The target was the HupH hydrogenase expression protein C-terminal domain-containing protein from Veillonella.

Target sequence, possibly a single domain: MIESYGNVQAILRELQLALKRLRETGETHTIYIEKTGLTMEEQVEVMETLGRGNITINFTETDQPVEWYETQFSGIWLGTFRNARDEAIVYTLEVGRYPSLCGAFDEDIETAEDELQTWIDAADM

Starting nanobody, numbered sequentially: QVQLVETGGGLVQPGGSLRLSCTASGFTSDDYFDTWYRQAPGKQRELVAVINLSIGYTNYTDSVRGRFTISRDNTKNMVYLQMNSLKPEDTAVYYCNVFRDGSWGQGTQVTVSS

In silico complex, binder last:
């Protein structure tokens, strides 16, 4: 393998800086691999260097399924977005405590509180 | 250490098809990037196609996109390269490899000649 992948090194340094910013401020960061201008070999080198950790998250049973796995570097996630034909269309590197799409949104939590109250009221009969 | 054996090469006419096969011994998994490279006489080895089934990643060099298809059969631990619409410029020795493992097999010769 050729050792002078300056573009690969630049991506890795961007991720490192994003990890620092995440730790210090909570700010997340997303790199869209297909928009980086990296060659095929460079994209593979980035993904291979980052490796695969122990956590996989699946957003399933939708027209736009997503799989993320945490790389071997805590806080860096590789996301694979698919279309309705199960074709991978977007690959992301996201720096965050978890992929941002995985968090429950405030509106959905509020709805869940109200819906749960309905079940609580039914059980009190 | 992974050991790789390439088969399926041969002599074909332009427009013809071949399917190359790569048998791996030792440890391999769908978490690795499986690759096909080729090397024409007097030229450097070039990456042709890559697959990682775990994430659904596939990619091809521009000169073969639309004509070649890389695939992997995990049950047989086999990697394939289906080559269609072959051209004389595809003439080369083809090698499979697991990315980050620098071990090379002997390769399989593909010759496209009228």
């Amino acid at each position: 393998m050729i050792e002078s992948y300056g573009n690969v090194q630049a991506i890795l340094r961007e991720l490192q800086l994003a990890l620092k910013r995440l730790r210090e401020t909570g700010e997340t960061h997303t790199i869209y691999i297909e928009k980086t201008g990296l060659t095929m070999e460079e994209q593979v080198e980035v993904m291979e260097t980052l490796g695969r950790g122990n956590i996989t998250i699946n957003f399933t049973e939708t027209d736009q399924p997503v799989e993320w796995y945490e790389t071997q570097f805590s806080g860096i996630w590789l996301g694979t977005f698919r279309n309705a034909r199960d074709e991978a269309i977007v690959y992301t590197l996201e720096v965050g405590r978890y992929p941002s799409l995985c968090g429950a949104f405030d509106e959905d939590i509020e709805t869940a509180e109200d819906e749960l109250q309905t079940w609580i009221d039914a059980a009190d009969m | 250490q992974v050991q790789l054996v390439e088969t399926g090469g041969g002599l074909v006419q332009p427009g013809g098809s071949l399917r190359l096969s790569c048998t791996a011994s030792g440890f391999t998994s769908d978490d690795y990037f499986d690759t096909w490279y080729r090397q024409a006489p007097g030229k450097q080895r070039e990456l042709v196609a890559v697959i990682n089934l775990s994430i659904g990643y596939t990619n091809y060099t521009d000169s073969v996109r639309g004509r070649f298809t890389i695939s992997r059969d995990n049950t047989k631990n086999m990697v394939y390269l289906q080559m269609n619409s072959l051209k004389p410029e595809d003439t080369a020795v083809y090698y499979c490899n697991v990315f980050r493992d620098g071990s090379w097999g002997q390769g399989t010769q593909v010759t496209v000649s009228s």

All structures and binding effects here were computed, and none was measured.

In trial 1, what the binder substitutions p.Ile55Val, p.Tyr57Arg, p.Asn59Ser and p.Phe99Leu produced was far weaker predicted binding. In CDR2, Tyr57 had hydrogen-bonded to target Gln43 and packed against target Met47 and Tyr91, while Ile55 met target Tyr69 and Asn59 met target Met40. Phe99 in CDR3 had rested on the target's helical Glu41, Val44 and Glu45. Losing both rings plausibly cost packing, but no reliable pose emerged to show it.

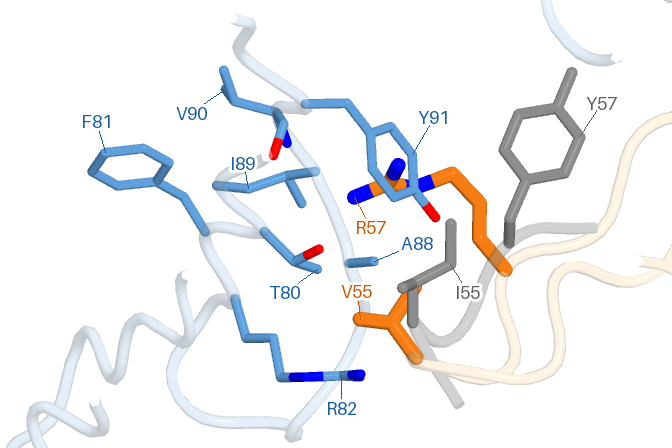
Binder p.Tyr57Arg and p.Ile55Val overlaid on the earlier pose, with old side chains gray, new ones orange and target residues, including Arg82 and Tyr91, blue. Each close-up shows one of several predicted models, with close polar atoms joined by dashes; the text counts only contacts that most of the models share.

Once p.Phe33Leu, p.Ile55Lys, p.Tyr57Gln and p.Phe99Arg were introduced in trial 2, the predicted interaction weakened sharply. Phe33 in CDR1 had covered target Val44, Met47 and Glu48. The new pose was uncertain, though polar replacements would probably shield the target's nonpolar surface poorly.

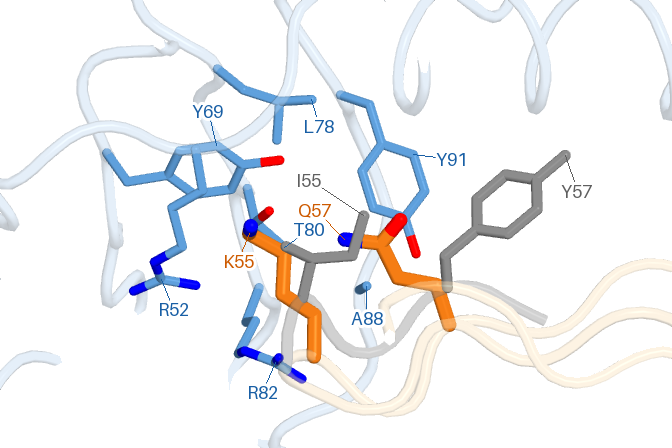
Binder p.Tyr57Gln and p.Ile55Lys overlaid on the earlier pose, near target Tyr69 and Tyr91.

After p.Phe33Ile and p.Tyr57Leu in trial 3, the binder showed a large loss in predicted affinity and could not be placed confidently. Both replacements were hydrophobic, suggesting that the patch around target Val44 and Met47 also required a particular shape or the tyrosine's hydrogen bond.

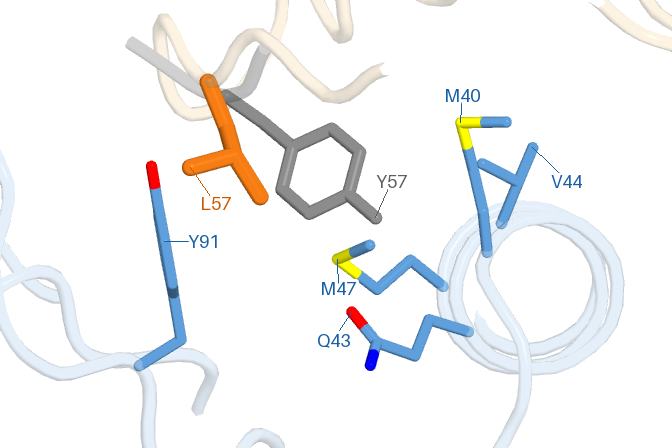
Binder p.Tyr57Leu overlaid on the earlier pose, near target Gln43, Met47 and Tyr91.

With p.Tyr32Asn and p.Arg100Asn in trial 4, predicted affinity improved over the running best. Position 100 in CDR3 traded a salt bridge with target Glu48 for hydrogen bonds to target Glu45 and Glu48, so a neutral amide could evidently serve this acidic patch. Position 32 made no steady contact before or after. Their effects were not separated, and both substitutions were carried forward.

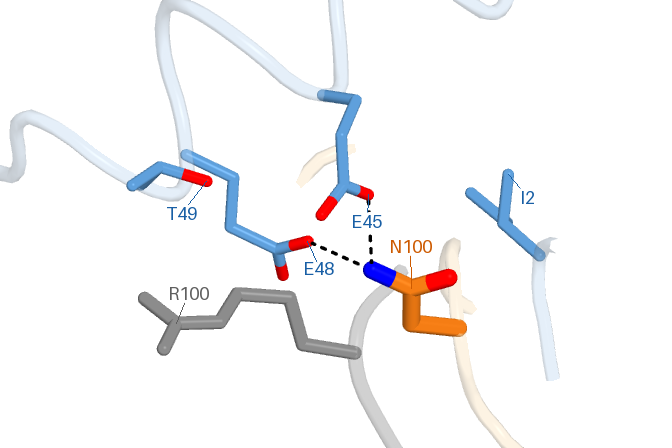
Binder p.Arg100Asn beside target Glu45 and Glu48.

What p.Ile55Phe, p.Gly56Leu, p.Tyr57Phe and p.Asn100Glu produced in trial 5 was much weaker modelled binding. Gly56 had made a backbone hydrogen bond to target Tyr91. Phe57 lacked tyrosine's hydroxyl, and Glu100 risked repulsion from the target's glutamates, but without a dependable pose these remained conjectures.

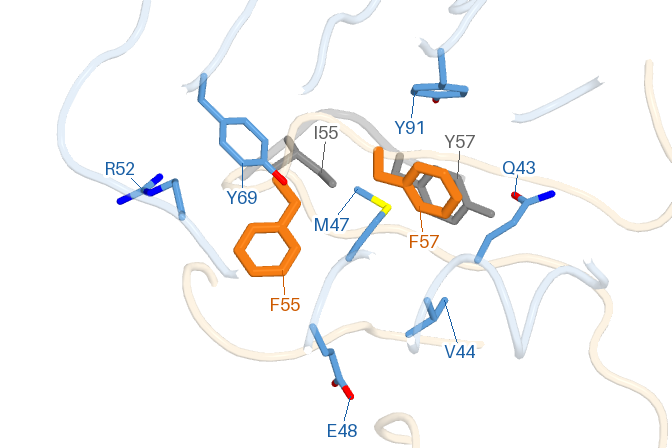
Binder p.Ile55Phe and p.Tyr57Phe near target Gln43, Tyr69 and Tyr91.

Once p.Ser54Gly and p.Phe99Pro were introduced in trial 6, the computed interaction weakened greatly. Ser54 had hydrogen-bonded to target Arg52, whereas Gly54 only grazed target Glu67. Pro99 kept none of the phenylalanine's packing on the helix, probably the larger cost. A new salt bridge from binder Asp31 to target Arg52 did not compensate.

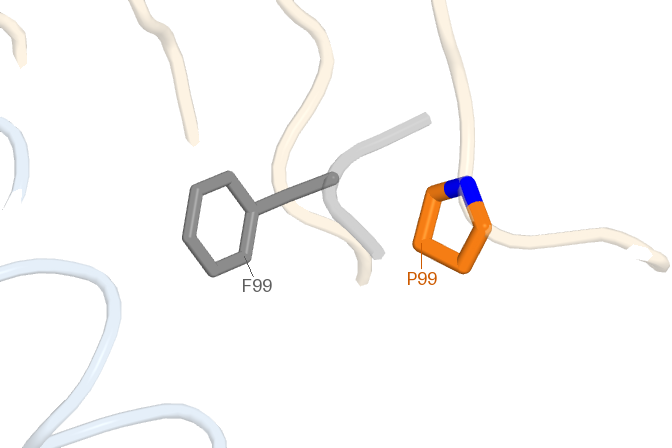
Binder p.Phe99Pro, with the earlier binder overlaid on the new pose and no target residues drawn.

After p.Asp31Tyr and p.Phe99Pro in trial 7, predicted affinity fell far below the running best, with no trustworthy pose. Asp31 had lacked a steady contact in the running best, so suspicion again fell on proline, which removes the aromatic ring and constrains the backbone.

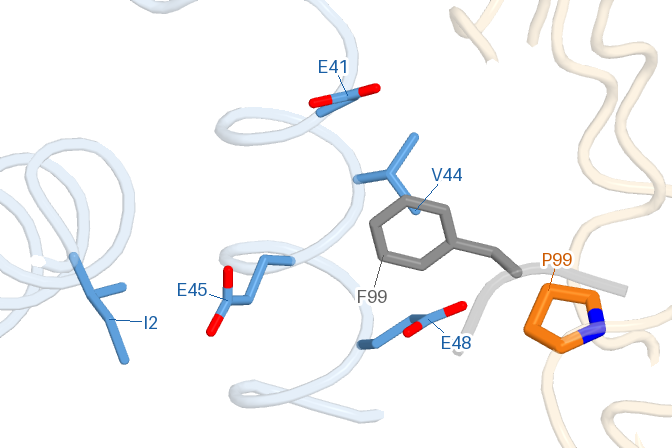
Binder p.Phe99Pro near target Glu41, Val44 and Glu45.

With p.Phe33Tyr, p.Ser54His, p.Ile55Val and p.Tyr57Trp in trial 8, modelled affinity was greatly diminished, and the binder's placement was unresolved. Positions 33 and 57 remained aromatic, but an added hydroxyl or larger ring may have fitted poorly against target Val44 and Met47. The changes facing target Arg52 and Tyr69 could also have contributed.

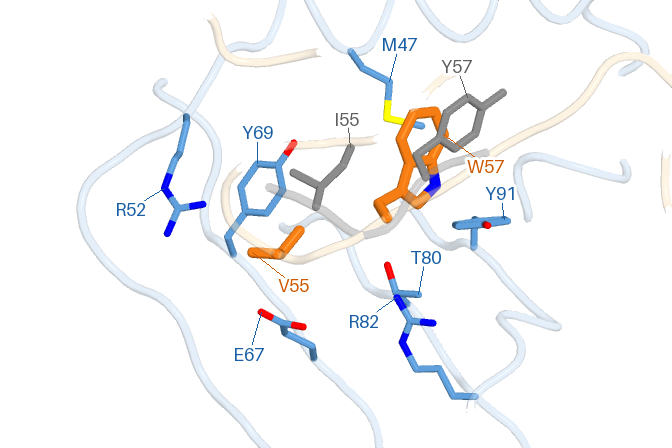
Binder p.Tyr57Trp and p.Ile55Val near target Met47, Tyr69 and Tyr91.

What p.Val50Leu, p.Tyr57Arg, p.Thr58Val and p.Phe99Leu produced in trial 9 was far weaker predicted binding. Val50 had packed against target Met40 and Val44, while Thr58 only brushed target Tyr91. No credible pose remained, but the recurrence of Arg57 and Leu99 from trial 1 again suggested that the original rings mattered.

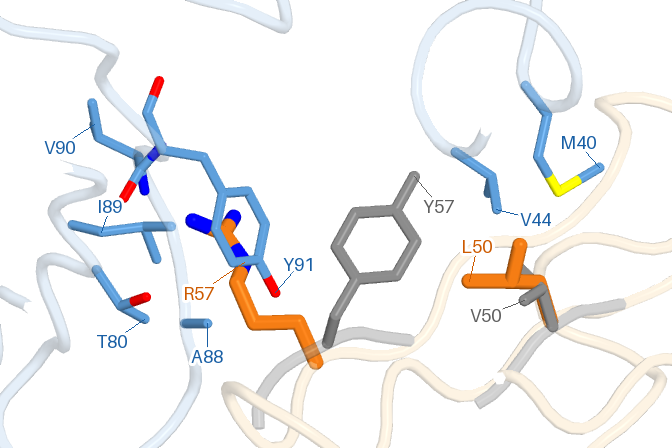
Binder p.Tyr57Arg and p.Val50Leu overlaid on the earlier pose, near target Met40, Val44 and Tyr91.

Once p.Phe33Tyr, p.Asn59Gly, p.Phe99Leu and p.Asn100Gly were introduced in trial 10, the predicted interaction weakened severely. The glycines removed side chains that had met target Met40, Glu45 and Glu48, and both phenylalanines over target Val44 were altered. The model could not settle on a pose, leaving the cause open.

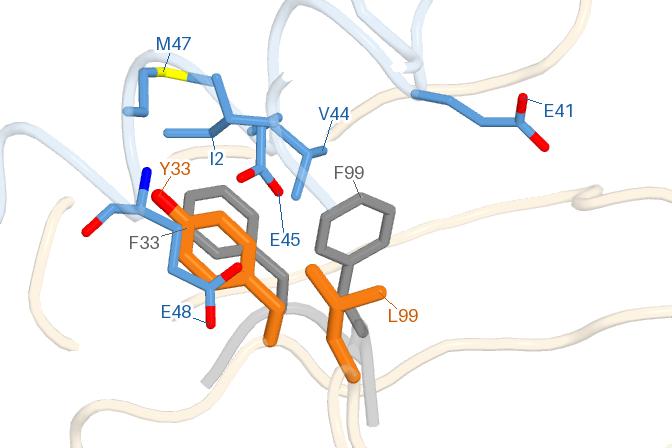
Binder p.Phe33Tyr and p.Phe99Leu near target Val44, Glu45 and Met47.

After p.Gly56Glu and p.Thr58Ile in trial 11, the binder showed a gain in predicted affinity. Glu56 kept the backbone hydrogen bond to target Tyr91 and added a salt bridge to Arg82 on a target strand, while Ile58 made no steady contact. Binder Ile55 gained a backbone hydrogen bond to target Tyr91, and binder Asp31 packed and formed a salt bridge with target Arg52. Charge pairing or a better seated loop could have explained the gain. Both substitutions joined the running best.

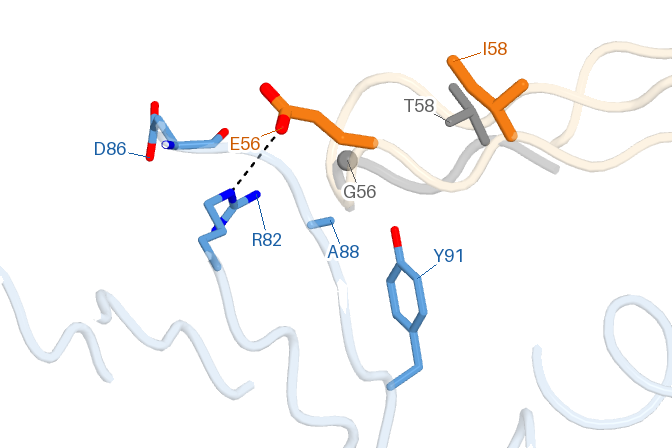
Binder p.Gly56Glu and p.Thr58Ile near target Arg82 and Tyr91.

With p.Phe33Asp and p.Val50Ala in trial 12, computed affinity dropped steeply, and no pose was convincing. Aspartate would bring a negative charge to nonpolar target Val44 and Met47, close to acidic Glu48. Alanine would probably leave a gap over target Met40 and Val44.

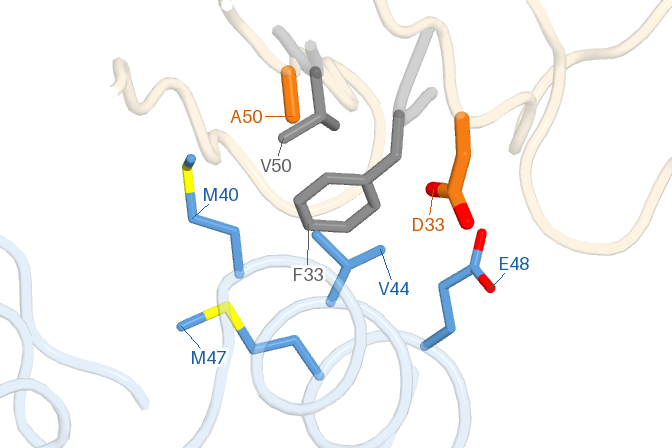
Binder p.Phe33Asp and p.Val50Ala near target Met40, Val44, Met47 and Glu48.

What p.Val50Leu and p.Phe99Trp produced in trial 13 was much weaker predicted binding. Both original side chains had touched target Val44, and both replacements were larger. Crowding against the helix was a reasonable inference, although the pose was too uncertain to confirm it.

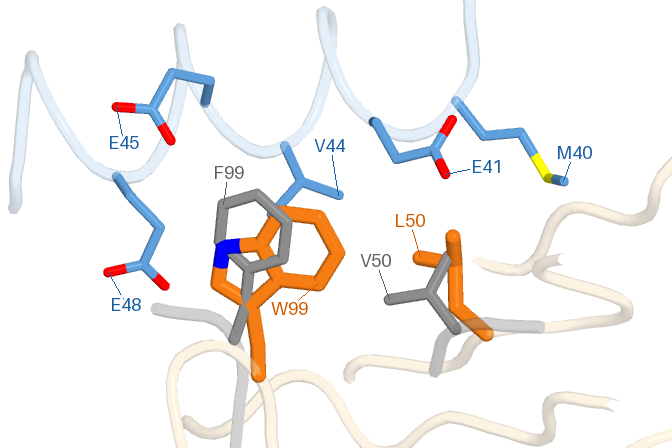
Binder p.Phe99Trp and p.Val50Leu near target Met40, Glu41 and Val44.

Once p.Phe33Met, p.Ser54Asp, p.Ile55Tyr and p.Phe99Met were introduced in trial 14, the modelled interaction weakened drastically, leaving no reliable pose. Flexible methionines may have substituted poorly for flat rings on the helix. Tyr55 also added bulk where isoleucine had fitted against target Tyr69 and Tyr91, and any attraction between Asp54 and target Arg52 was insufficient.

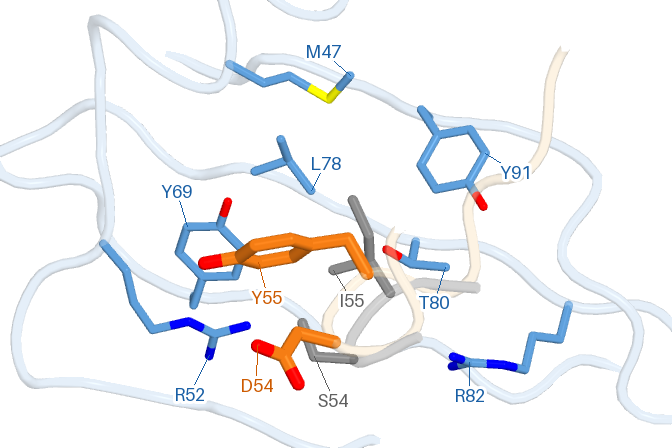
Binder p.Ile55Tyr and p.Ser54Asp overlaid on the earlier pose, near target Arg52, Tyr69 and Tyr91.

After p.Phe33Leu, p.Ser54Lys, p.Phe99Gly and p.Asn100His in trial 15, the binder showed a large loss in expected affinity. Both phenylalanines were gone, lysine replaced a serine that had bonded to positively charged target Arg52, and histidine replaced the partner of target Glu45. Lost packing and repulsion were plausible, but the new contacts could not be established.

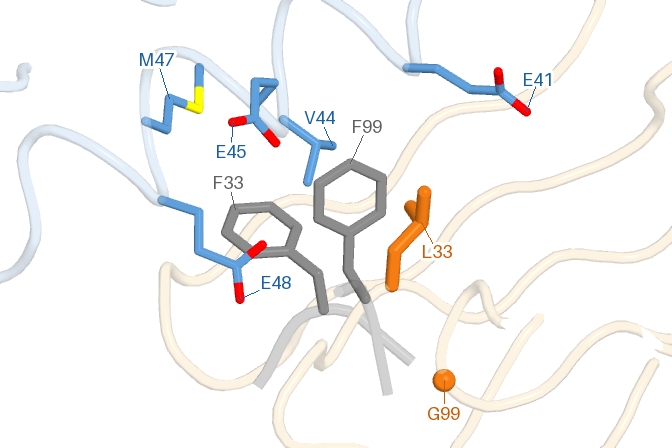
Binder p.Phe33Leu and p.Phe99Gly near target Val44, Glu45 and Met47.

With p.Asp31Tyr, p.Ser54Gly, p.Asn100Ser and p.Asp101Asn in trial 16, predicted affinity improved over the running best. Tyr31 gave up the salt bridge to target Arg52 but packed against that residue and target Tyr69, and hydrogen-bonded to target Glu67. Gly54 and Ser100 lost the hydrogen bonds to target Arg52 and Glu45, respectively, and made only glancing contacts. Position 101 still had no steady partner.

Tyrosine's combination of ring and hydroxyl was the likeliest benefit, though it was not isolated. All four substitutions were carried forward. That Tyr31 and Gly54 were tolerated here further implicated Pro99 in trials 6 and 7.

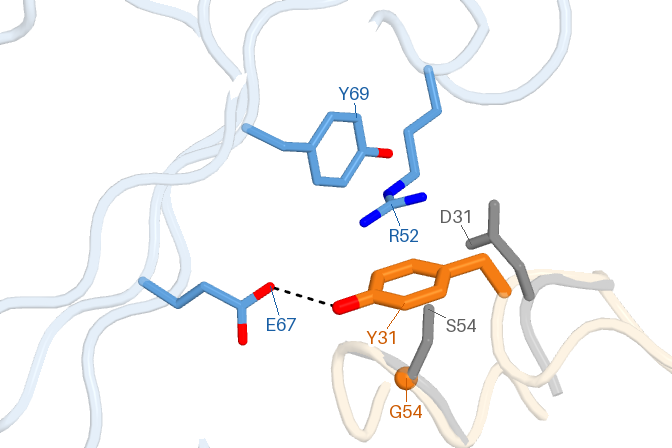
Binder p.Asp31Tyr and p.Ser54Gly near target Arg52, Glu67 and Tyr69.

What p.Asp34Leu and p.Glu56Gly produced in trial 17 was far weaker predicted binding, without a dependable pose. Glycine removed the charge that had paired with target Arg82. Asp34 had made no steady target contact, so the contacts could not explain any effect of replacing it.

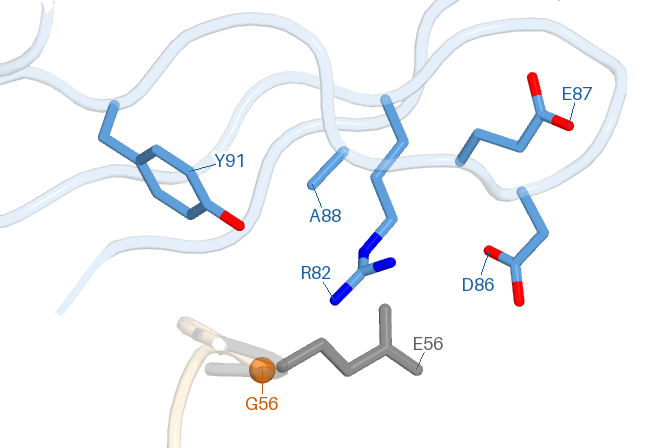
Binder p.Glu56Gly near target Arg82 and Tyr91.

Once p.Leu53Ser and p.Glu56Gly were introduced in trial 18, the predicted interaction persisted essentially unaltered, and the running best was kept. Gly56 lost the salt bridge to target Arg82 but retained the backbone hydrogen bond to target Tyr91. Position 53 had no steady contact in either form. Unless Ser53 compensated, the salt bridge was dispensable here. This pointed to p.Asp34Leu in trial 17, perhaps acting through the shape of the neighbouring binder residues.

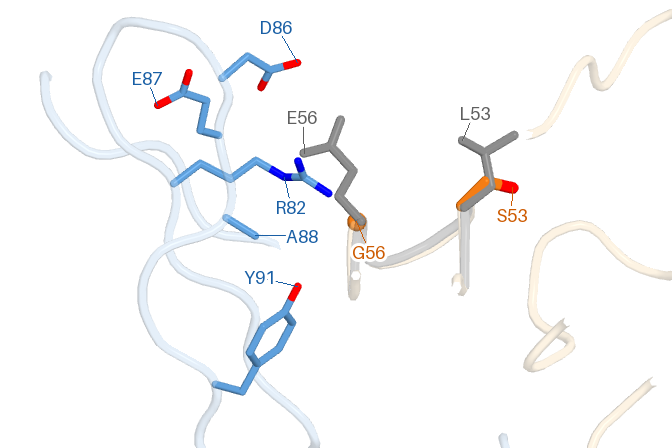
Binder p.Glu56Gly and p.Leu53Ser, with target Arg82 and Tyr91.

After p.Tyr31Leu and p.Tyr57Trp in trial 19, predicted affinity fell far below the running best. Leu31 packed against target Gly51 and Tyr69 but lost the contacts with target Arg52 and Glu67. Trp57 packed widely, reaching target Met40, yet lost the hydrogen bonds to target Gln43 and Tyr91. Binder Ile55 also left target Leu78. Nonpolar packing apparently could not replace the tyrosines' fit and hydrogen bonding.

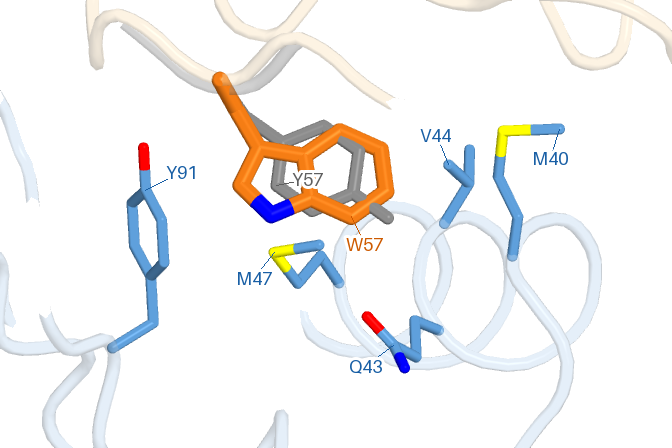
Binder p.Tyr57Trp near target Met40, Gln43, Met47 and Tyr91.

The best design overall came from trial 16. It was predicted to bind far better than the start, with moderate confidence in its interface, and carried p.Asp31Tyr, p.Tyr32Asn, p.Ser54Gly, p.Gly56Glu, p.Thr58Ile, p.Arg100Ser and p.Asp101Asn.

Final sequence: QVQLVETGGGLVQPGGSLRLSCTASGFTSDYNFDTWYRQAPGKQRELVAVINLGIEYINYTDSVRGRFTISRDNTKNMVYLQMNSLKPEDTAVYYCNVFSNGSWGQGTQVTVSS

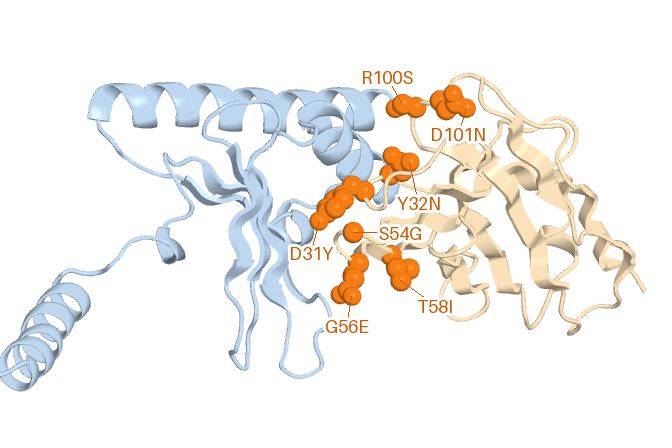
The final complex, with the target pale blue, the binder pale orange and side chains differing from the start as orange spheres.

The predictions favored a closely fitted, largely nonpolar cover for the target helix bearing Met40, Val44 and Met47. Binder Phe33, Tyr57 and Phe99 supplied the rings, supported by compact Val50, framework Leu47 and Asn59. Tyr57 also hydrogen-bonded to target Gln43 and Tyr91. On the target's strands, the predictions favored aliphatic binder Ile55 against Leu78 and Tyr91, backbone hydrogen bonds from binder positions 55 to 57 to Tyr91, and a binder tyrosine at 31 spanning Glu67, Tyr69 and the loop residue Arg52.

Salt bridges appeared less essential: binder Glu56 suited target Arg82 but could be lost, and small neutral residues served at binder positions 54 and 100. The changes to avoid were replacements of binder Phe33, Val50, Ile55, Tyr57 or Phe99, even conservative ones, and probably of Asp34. Every variant altering one of these was predicted to bind far worse, although each carried other substitutions too.